# Mutations in a nanobody directed at the capsular polysaccharide assembling protein CapF

The target was a bacterial CapF C-terminal domain-containing protein, possibly a single domain of it: MLEILKPDFEFGDERGKLVQLVHEKYNQVNVIESKAGFKRGGHYHKINKECFYVVSGAFELILKKDNKEEIYNFKKGDMFLINEFVTHDFIYKEDTILVSLYTNGVELENGDKDIFKGE

The starting nanobody, numbered sequentially along its chain, was: QVQLVESGGGLVQAGDSLRLSCAASGRIPSSLLAGWFRQALGKEREFVAVIILSSGSTYYTDSVKGRFTISRDNAKNTVYLQMNSLKPEDTAVYYCARDGYSGDYSISEAAWYGYWGQGTQVTVSS

Predicted structure:
Amino acid sequence: MLEILKPDFEFGDERGKLVQLVHEKYNQVNVIESKAGFKRGGHYHKINKECFYVVSGAFELILKKDNKEEIYNFKKGDMFLINEFVTHDFIYKEDTILVSLYTNGVELENGDKDIFKGE
Amino acid sequence: QVQLVESGGGLVQAGDSLRLSCAASGRIPSSLLAGWFRQALGKEREFVAVIILSSGSTYYTDSVKGRFTISRDNAKNTVYLQMNSLKPEDTAVYYCARDGYSGDYSISEAAWYGYWGQGTQVTVSS
């Protein structure tokens, strides 16, 4: 359902920090800002894997597929990948900034979105 | 039809404790959250507490933090609200609720909860 990742490279000193997330191609990149106390998601993707990096904040992630459920807690600096057909719900404990990467992009050629309501 | 049934309300003195229970009569598909809301006479229904059923993580409105504890027993399909150090301002009808929607919502907004109990009265006299 989910793969724990690490950024490809991190470097920090007195000036700050540089984080290189990936060196692979992704067709869509988002920055997502969410306030504490909100739930987001309740859907899955058919053709997209979605990679996430937590810039700041903390949340609980609930994943469902084929009557199986997995629960994760993520915070600043964490990185993970959600596979296809996995229903995902984010419950934000803190104001959170995520970077998300879609493998193929959410808009299909016909104008529909690769977003499907979970059960 | 799933029903939520609250119990444990009553009349108490300021400083007393009460424990509310909410039993669900069956499984609620897609439910992630169980919550307690309250409505004082002449006021809007307000958020009190919510628990994430799978993890046990909890969230509270500020006025009850440190005094109220939400908990659950998944085997019994039951959610509890332990209310300590009760104040007259806590006087209200208390409702348990379950979500049942996919999509995005505030966990503290009643509009997003699809399943509700009938309510139990809590009255705190000074």
């Amino acid at each position: 359902m989910l793969e724990i990742l690490k950024p490809d490279f991190e470097f920090g000193d007195e000036r700050g920090k540089l984080v290189q997330l990936v060196h692979e191609k992704y067709n869509q990149v988002n920055v997502i800002e969410s306030k504490a106390g909100f739930k987001r998601g309740g859907h899955y993707h058919k053709i997209n894997k979605e990679c996430f990096y937590v810039v700041s904040g903390a949340f609980e992630l609930i994943l469902k597929k084929d009557n199986k459920e997995e629960i994760y807690n993520f915070k600043k600096g964490d990185m993970f990948l959600i596979n296809e057909f996995v229903t995902h719900d984010f419950i934000y404990k803190e104001d959170t900034i995520l970077v998300s990467l879609y493998t193929n992009g959410v808009e299909l050629e016909n104008g529909d979105k690769d977003i499907f309501k979970g059960e | 039809q799933v029903q939520l049934v609250e119990s444990g309300g009553g009349l108490v003195q300021a400083g007393d404790s009460l424990r509310l229970s909410c039993a669900a009569s069956g499984r609620i598909p897609s439910s992630l959250l169980a919550g307690w809301f309250r409505q004082a006479l002449g006021k809007e229904r307000e958020f009190v507490a919510v628990i994430i059923l799978s993890s046990g993580s909890t969230y509270y409105t500020d006025s009850v933090k440190g005094r109220f504890t939400i908990s659950r027993d998944n085997a019994k399909n039951t959610v509890y609200l332990q209310m300590n150090s009760l104040k007259p301002e806590d006087t209200a009808v208390y409702y348990c609720a379950r979500d049942g929607y996919s999509g995005d919502y505030s966990i503290s907004e009643a509009a997003w909860y699809g399943y509700w109990g009938q309510g139990t009265q809590v009255t705190v006299s000074s």

All structures and effects on binding reported here came from computation, not experiment.

## Trial 1: L32M, I52T, Y101F and Y105N

With L32M, I52T, Y101F and Y105N, the complex was predicted to form far less readily than with the starting nanobody, which served as the working design. In that design, L32 of CDR1 had rested against target I62 and D89, and I52 of CDR2 against target I91. In CDR3, Y101 had grazed target K39, while Y105 lay against K39 and shared a backbone hydrogen bond with it. The variant could not be placed reliably on the target, and no single mutation could be blamed.

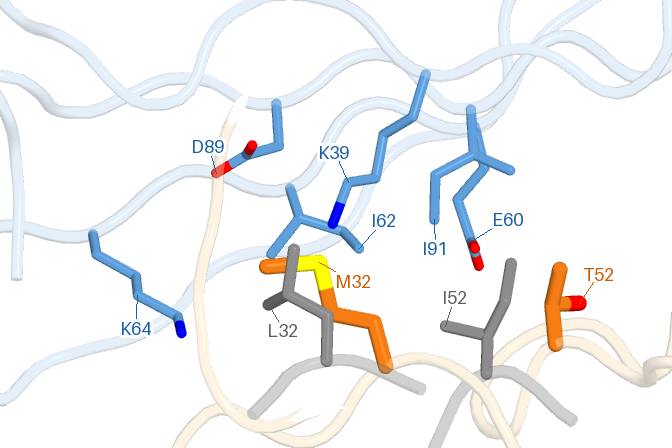
L32M and I52T near target K39, I62, D89 and I91, with old side chains gray, new ones orange and target residues blue. Throughout, dashed lines are the polar contacts of just the one model drawn; only those that persist from model to model count as bonds in the text.

## Trial 2: S30N, Y59F, S102T and G103K

Together, S30N, Y59F, S102T and G103K were a predicted loss for binding. Binder S30 had hydrogen-bonded to the backbone of target E119, and Y59 had lain against target I91 and K93. In CDR3, S102 had touched target K117, and the G103 backbone had bonded to target K39. No dependable binding geometry emerged. A lysine beside K39 may have brought crowding and charge repulsion, but its effect was not isolated.

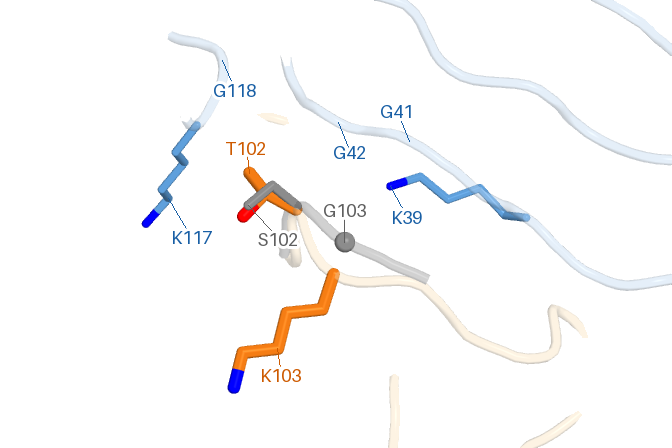
S102T and G103K near target K39, G41 and K117.

## Trial 3: S30A

Predicted binding strength for the S30A variant seemed level with the working design. Alanine lacked the hydroxyl that had bonded to the target E119 backbone and made no persistent contact of its own. That CDR1 hydrogen bond therefore appeared dispensable. Serine was retained.

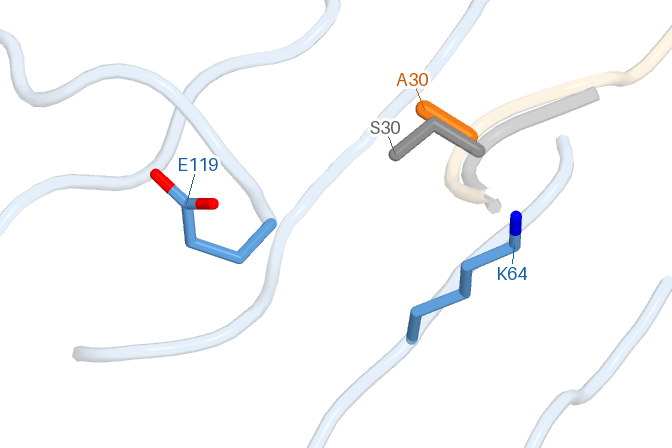
S30A near target K64 and E119.

## Trial 4: D104Y

After D104Y, the complex was expected to form far less readily. D104 of CDR3 had lain against target R40, formed a salt bridge with it and hydrogen-bonded to the backbone of target G41. The variant had no well-defined placement. Tyrosine removed the negative charge and added a large ring, either of which could have disrupted this site.

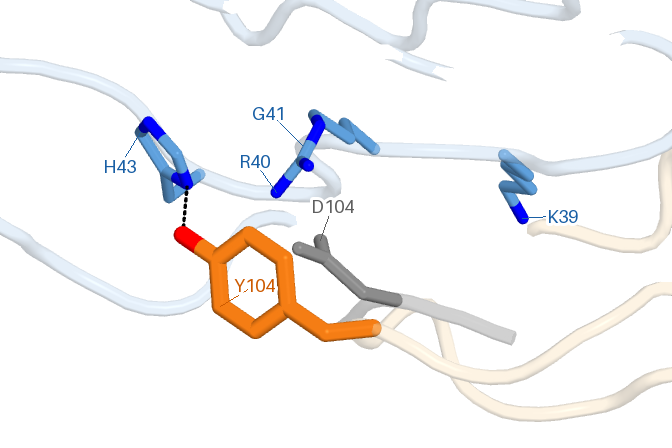
D104Y near target R40 and G41.

## Trial 5: S106M

S106M was binding-neutral in the prediction. The CDR3 serine had touched target F38, and the longer methionine reached target G37 as well. There was evidently room for a larger side chain, but the added nonpolar contact brought no clear benefit, and the mutation was not kept.

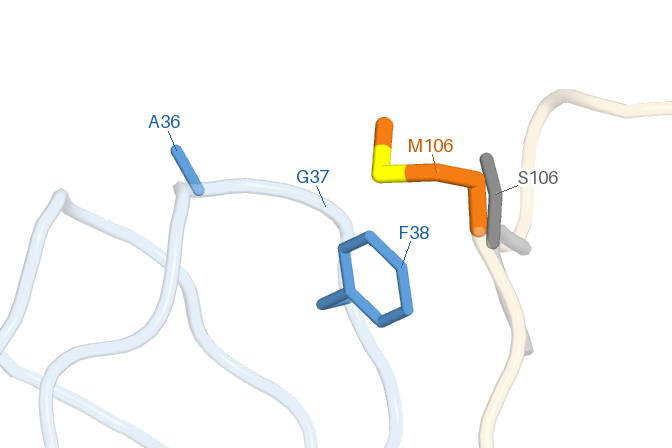
S106M near target G37 and F38.

## Trial 6: L32N, L33W, S54G and S106Q

For the variant carrying L32N, L33W, S54G and S106Q, computed binding strength fell far below that of the working design. The contacts at stake were those of binder L32 with target I62 and D89, S54 with target I71, and S106 with target F38; binder L33 had only brushed target I91. The modelled arrangement was too uncertain to show what replaced them or which change mattered.

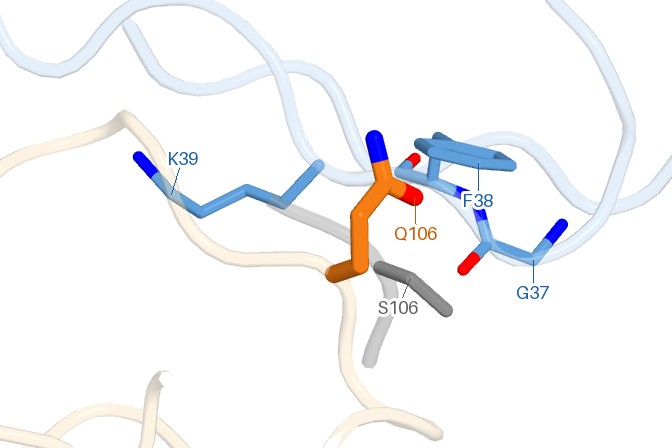
S106Q near target G37 and F38, with the variant laid onto the earlier design's pose.

## Trial 7: G103A

With G103A, the complex was predicted to form much less readily. The backbone of this CDR3 glycine had hydrogen-bonded to target K39, and one added methyl group left the nanobody without a reliable placement. Glycine probably allowed a close approach, or a backbone conformation, that alanine could not. The same constraint may have affected G103K in trial 2.

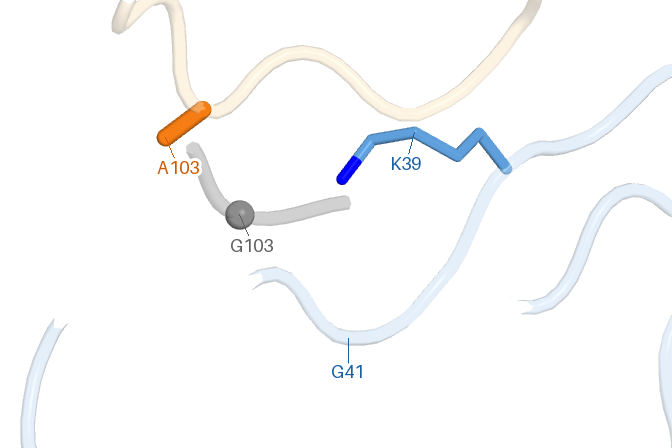
G103A near target K39 and G41, with the variant laid onto the earlier design's pose.

## Trial 8: L32N

L32N alone was a large predicted loss for binding. Leucine had covered target I62 and touched D89, whereas asparagine yielded no trustworthy model of the complex. A polar amide was presumably a poor substitute for a hydrocarbon side chain on this partly nonpolar surface. This mutation could by itself have accounted for trial 6, although its companions there were not thereby shown to be harmless.

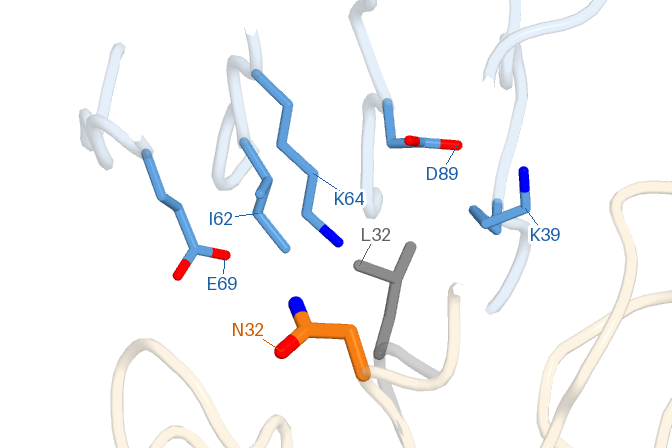
L32N near target I62 and D89, with the variant laid onto the earlier design's pose.

## Trial 9: D104S

Modelled binding of the D104S variant was far weaker than that of the working design, and its position on the target was uncertain. Serine was small and could still form hydrogen bonds, but it could not make a salt bridge with target R40. Since both a small and a large neutral replacement had fared badly, the missing carboxylate was the likelier common cause.

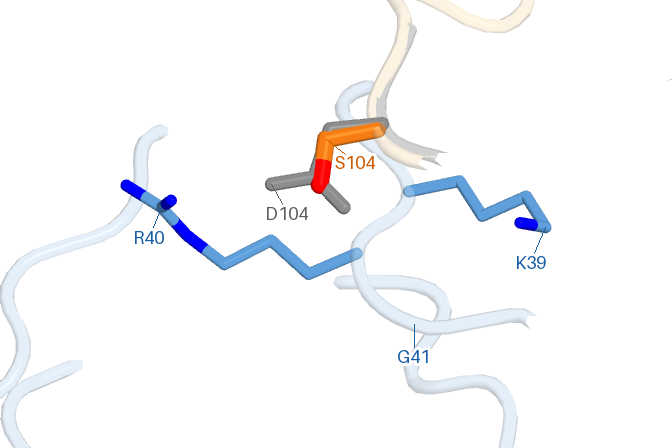
D104S near target R40 and G41.

## Trial 10: S55N

Following S55N, the complex was expected to form far less readily. S55 of CDR2 had hydrogen-bonded to target E60 while resting on target I71, and no reliable arrangement was found with asparagine. Although an amide can also donate hydrogen bonds, its greater size and different geometry may not have fitted between these residues.

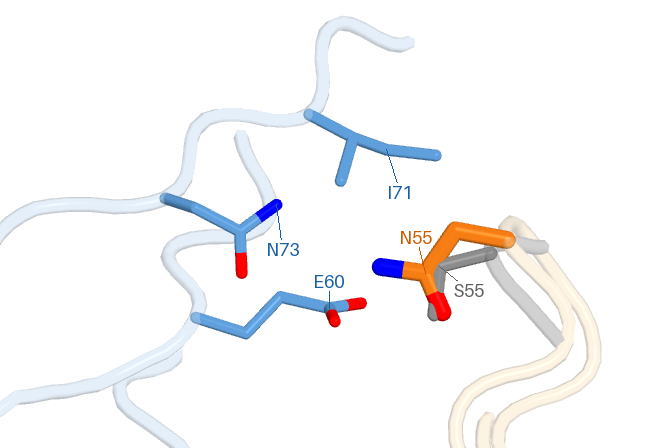
S55N near target E60 and I71, with the variant laid onto the earlier design's pose.

## Trial 11: I52T

I52T was computed to be roughly binding-neutral. Isoleucine had pressed against target I91, whereas the smaller, more polar threonine only skimmed I91 and E60. Close packing at this CDR2 position thus seemed inessential, and I52T alone did not explain trial 1. The working design kept isoleucine.

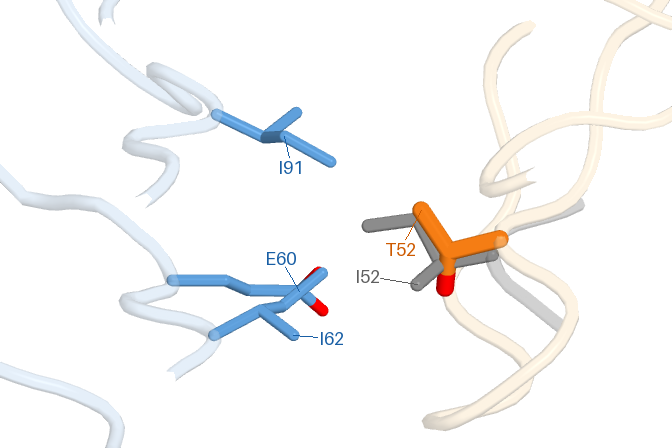
I52T near target E60 and I91.

## Trial 12: L32D, S102T, S106Y and A111D

With L32D, S102T, S106Y and A111D combined, predicted binding strength was far lower than for the working design. Binder S102 and S106 had touched target K117 and F38, respectively, while A111 had made no lasting contact. The variant could not be positioned with any certainty. L32D was a plausible culprit, as it removed the leucine from target I62 and put a negative charge near target D89, but it was not tested alone.

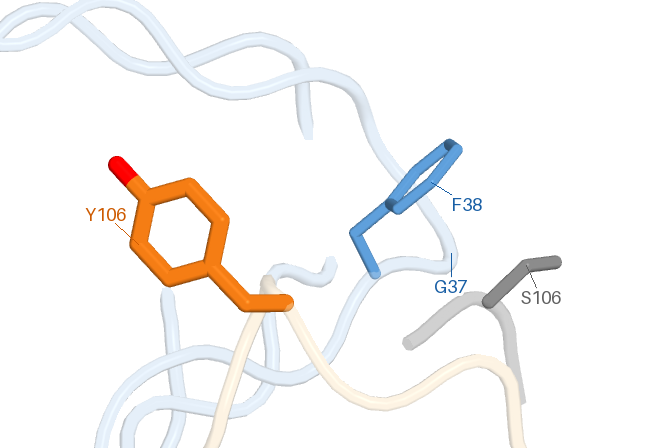
S106Y near target G37 and F38, with the variant laid onto the earlier design's pose.

## Trial 13: S106R

With S106R, the complex was predicted to form more readily, and this variant became the working design. Arginine lay against target F38, as serine had, so the contacts did not explain the gain. A guanidinium group can interact favorably with an aromatic ring, which might have distinguished arginine from the ineffective methionine, but this remained an inference.

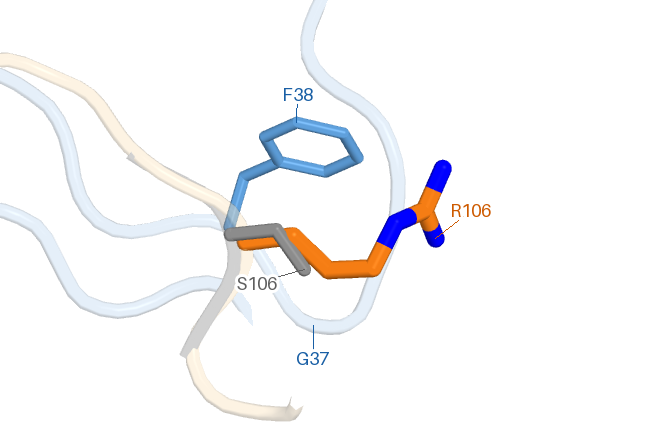
S106R near target G37 and F38.

## Trial 14: S54P

S54P was a predicted gain for binding and was carried forward alongside S106R. In the working design, S54 of CDR2 had hydrogen-bonded to target E69. Proline gave up that bond and packed against target I62, E69 and I71. Its nonpolar ring probably suited the isoleucines and may also have stiffened the loop. Elsewhere, binder S102 gained contact with target G42, and binder Y59 lost contact with target K93.

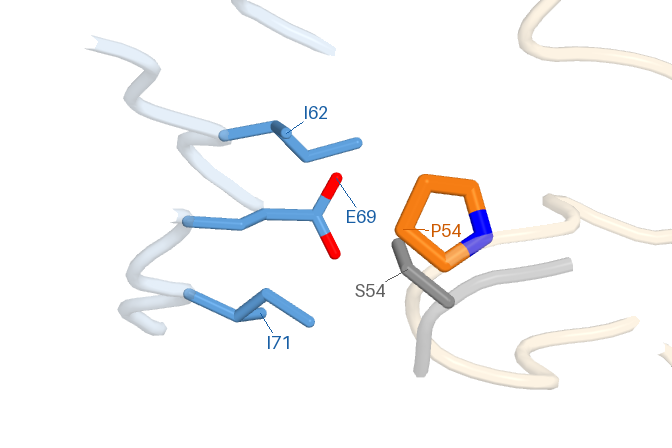
S54P near target I62, E69 and I71.

## Trial 15: L32I

Computed binding strength for the L32I variant seemed about equal to that of the working design. Leucine by then packed only on target D89, and isoleucine touched both D89 and K39. Unlike asparagine, it preserved the size and nonpolar character of the side chain, which probably explained why it was tolerated. The working design was unchanged.

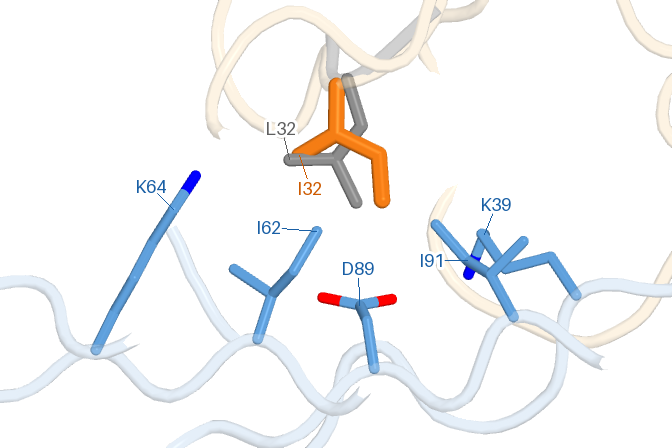
L32I near target K39 and D89.

## Trial 16: L32I, I52V, G100S and W112D

With L32I, I52V, G100S and W112D together, the complex was expected to form more readily, and all four were adopted. Binder I32 again reached target K39 and D89, and V52 maintained the contact with target I91. CDR3 positions 100 and 112 had no persistent target contact before or after mutation.

Among the unchanged binder residues, S30 gained packing against target E119 and Y59 against target I91, while Y101 replaced S102 against target G42. These shifts suggested a resettling of the loops. L32I had been neutral alone and the others were not isolated, so the gain could be credited only to the combination.

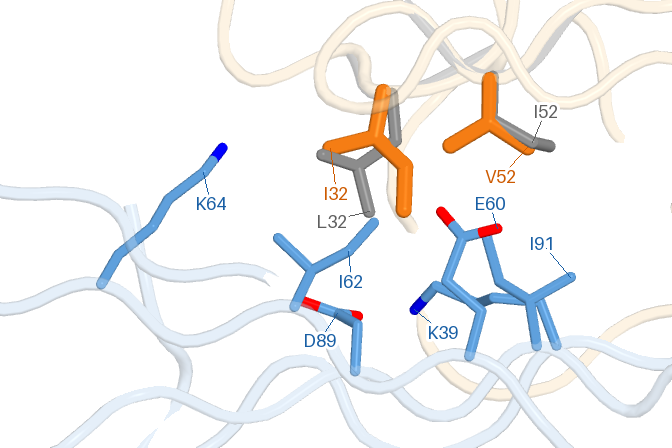
L32I and I52V near target K39, D89 and I91.

## The final design

The best design overall carried L32I, I52V, S54P, G100S, S106R and W112D. Its interface was modelled with confidence, and it was predicted to bind far better than the starting nanobody.

Its sequence was: QVQLVESGGGLVQAGDSLRLSCAASGRIPSSILAGWFRQALGKEREFVAVIVLPSGSTYYTDSVKGRFTISRDNAKNTVYLQMNSLKPEDTAVYYCARDSYSGDYRISEAADYGYWGQGTQVTVSS

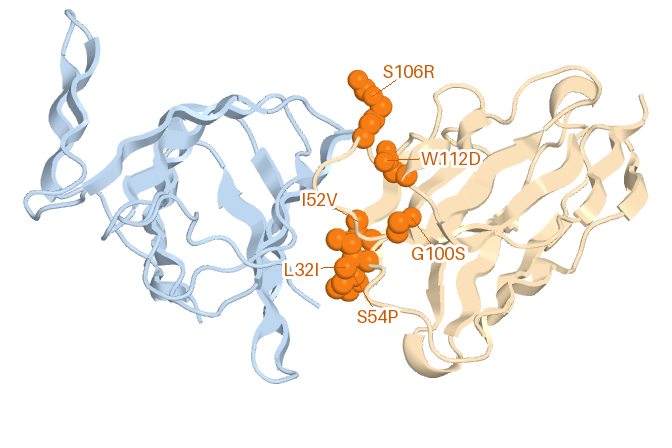
The whole final complex, with the target pale blue, the binder pale orange and side chains differing from the start as orange spheres.

## What the target wanted from a binder

The predictions favored a CDR3 lying along target G37 to G42, held by backbone hydrogen bonds from binder G103 and Y105 to K39 and from binder I107 to G37. Within this loop they favored glycine at 103, aspartate at 104 opposite target R40, and arginine at 106 against target F38. Binder Y101 also hydrogen-bonded to target D89 in the final model, although its contribution was never isolated.

On the target surface formed by I62, I71, D89 and I91, the predictions favored leucine or isoleucine at binder position 32 and proline at 54. A small hydroxyl at 55 suited target E60, which also bonded to binder S57. Positions 30 and 52 were more permissive, accepting alanine and threonine, respectively.

The changes to avoid, on these predictions, were a side chain at 103, loss of the charge at 104, a polar residue at 32 and a larger amide at 55. An extra contact alone, as with S106M or L32I, did not ensure stronger predicted binding.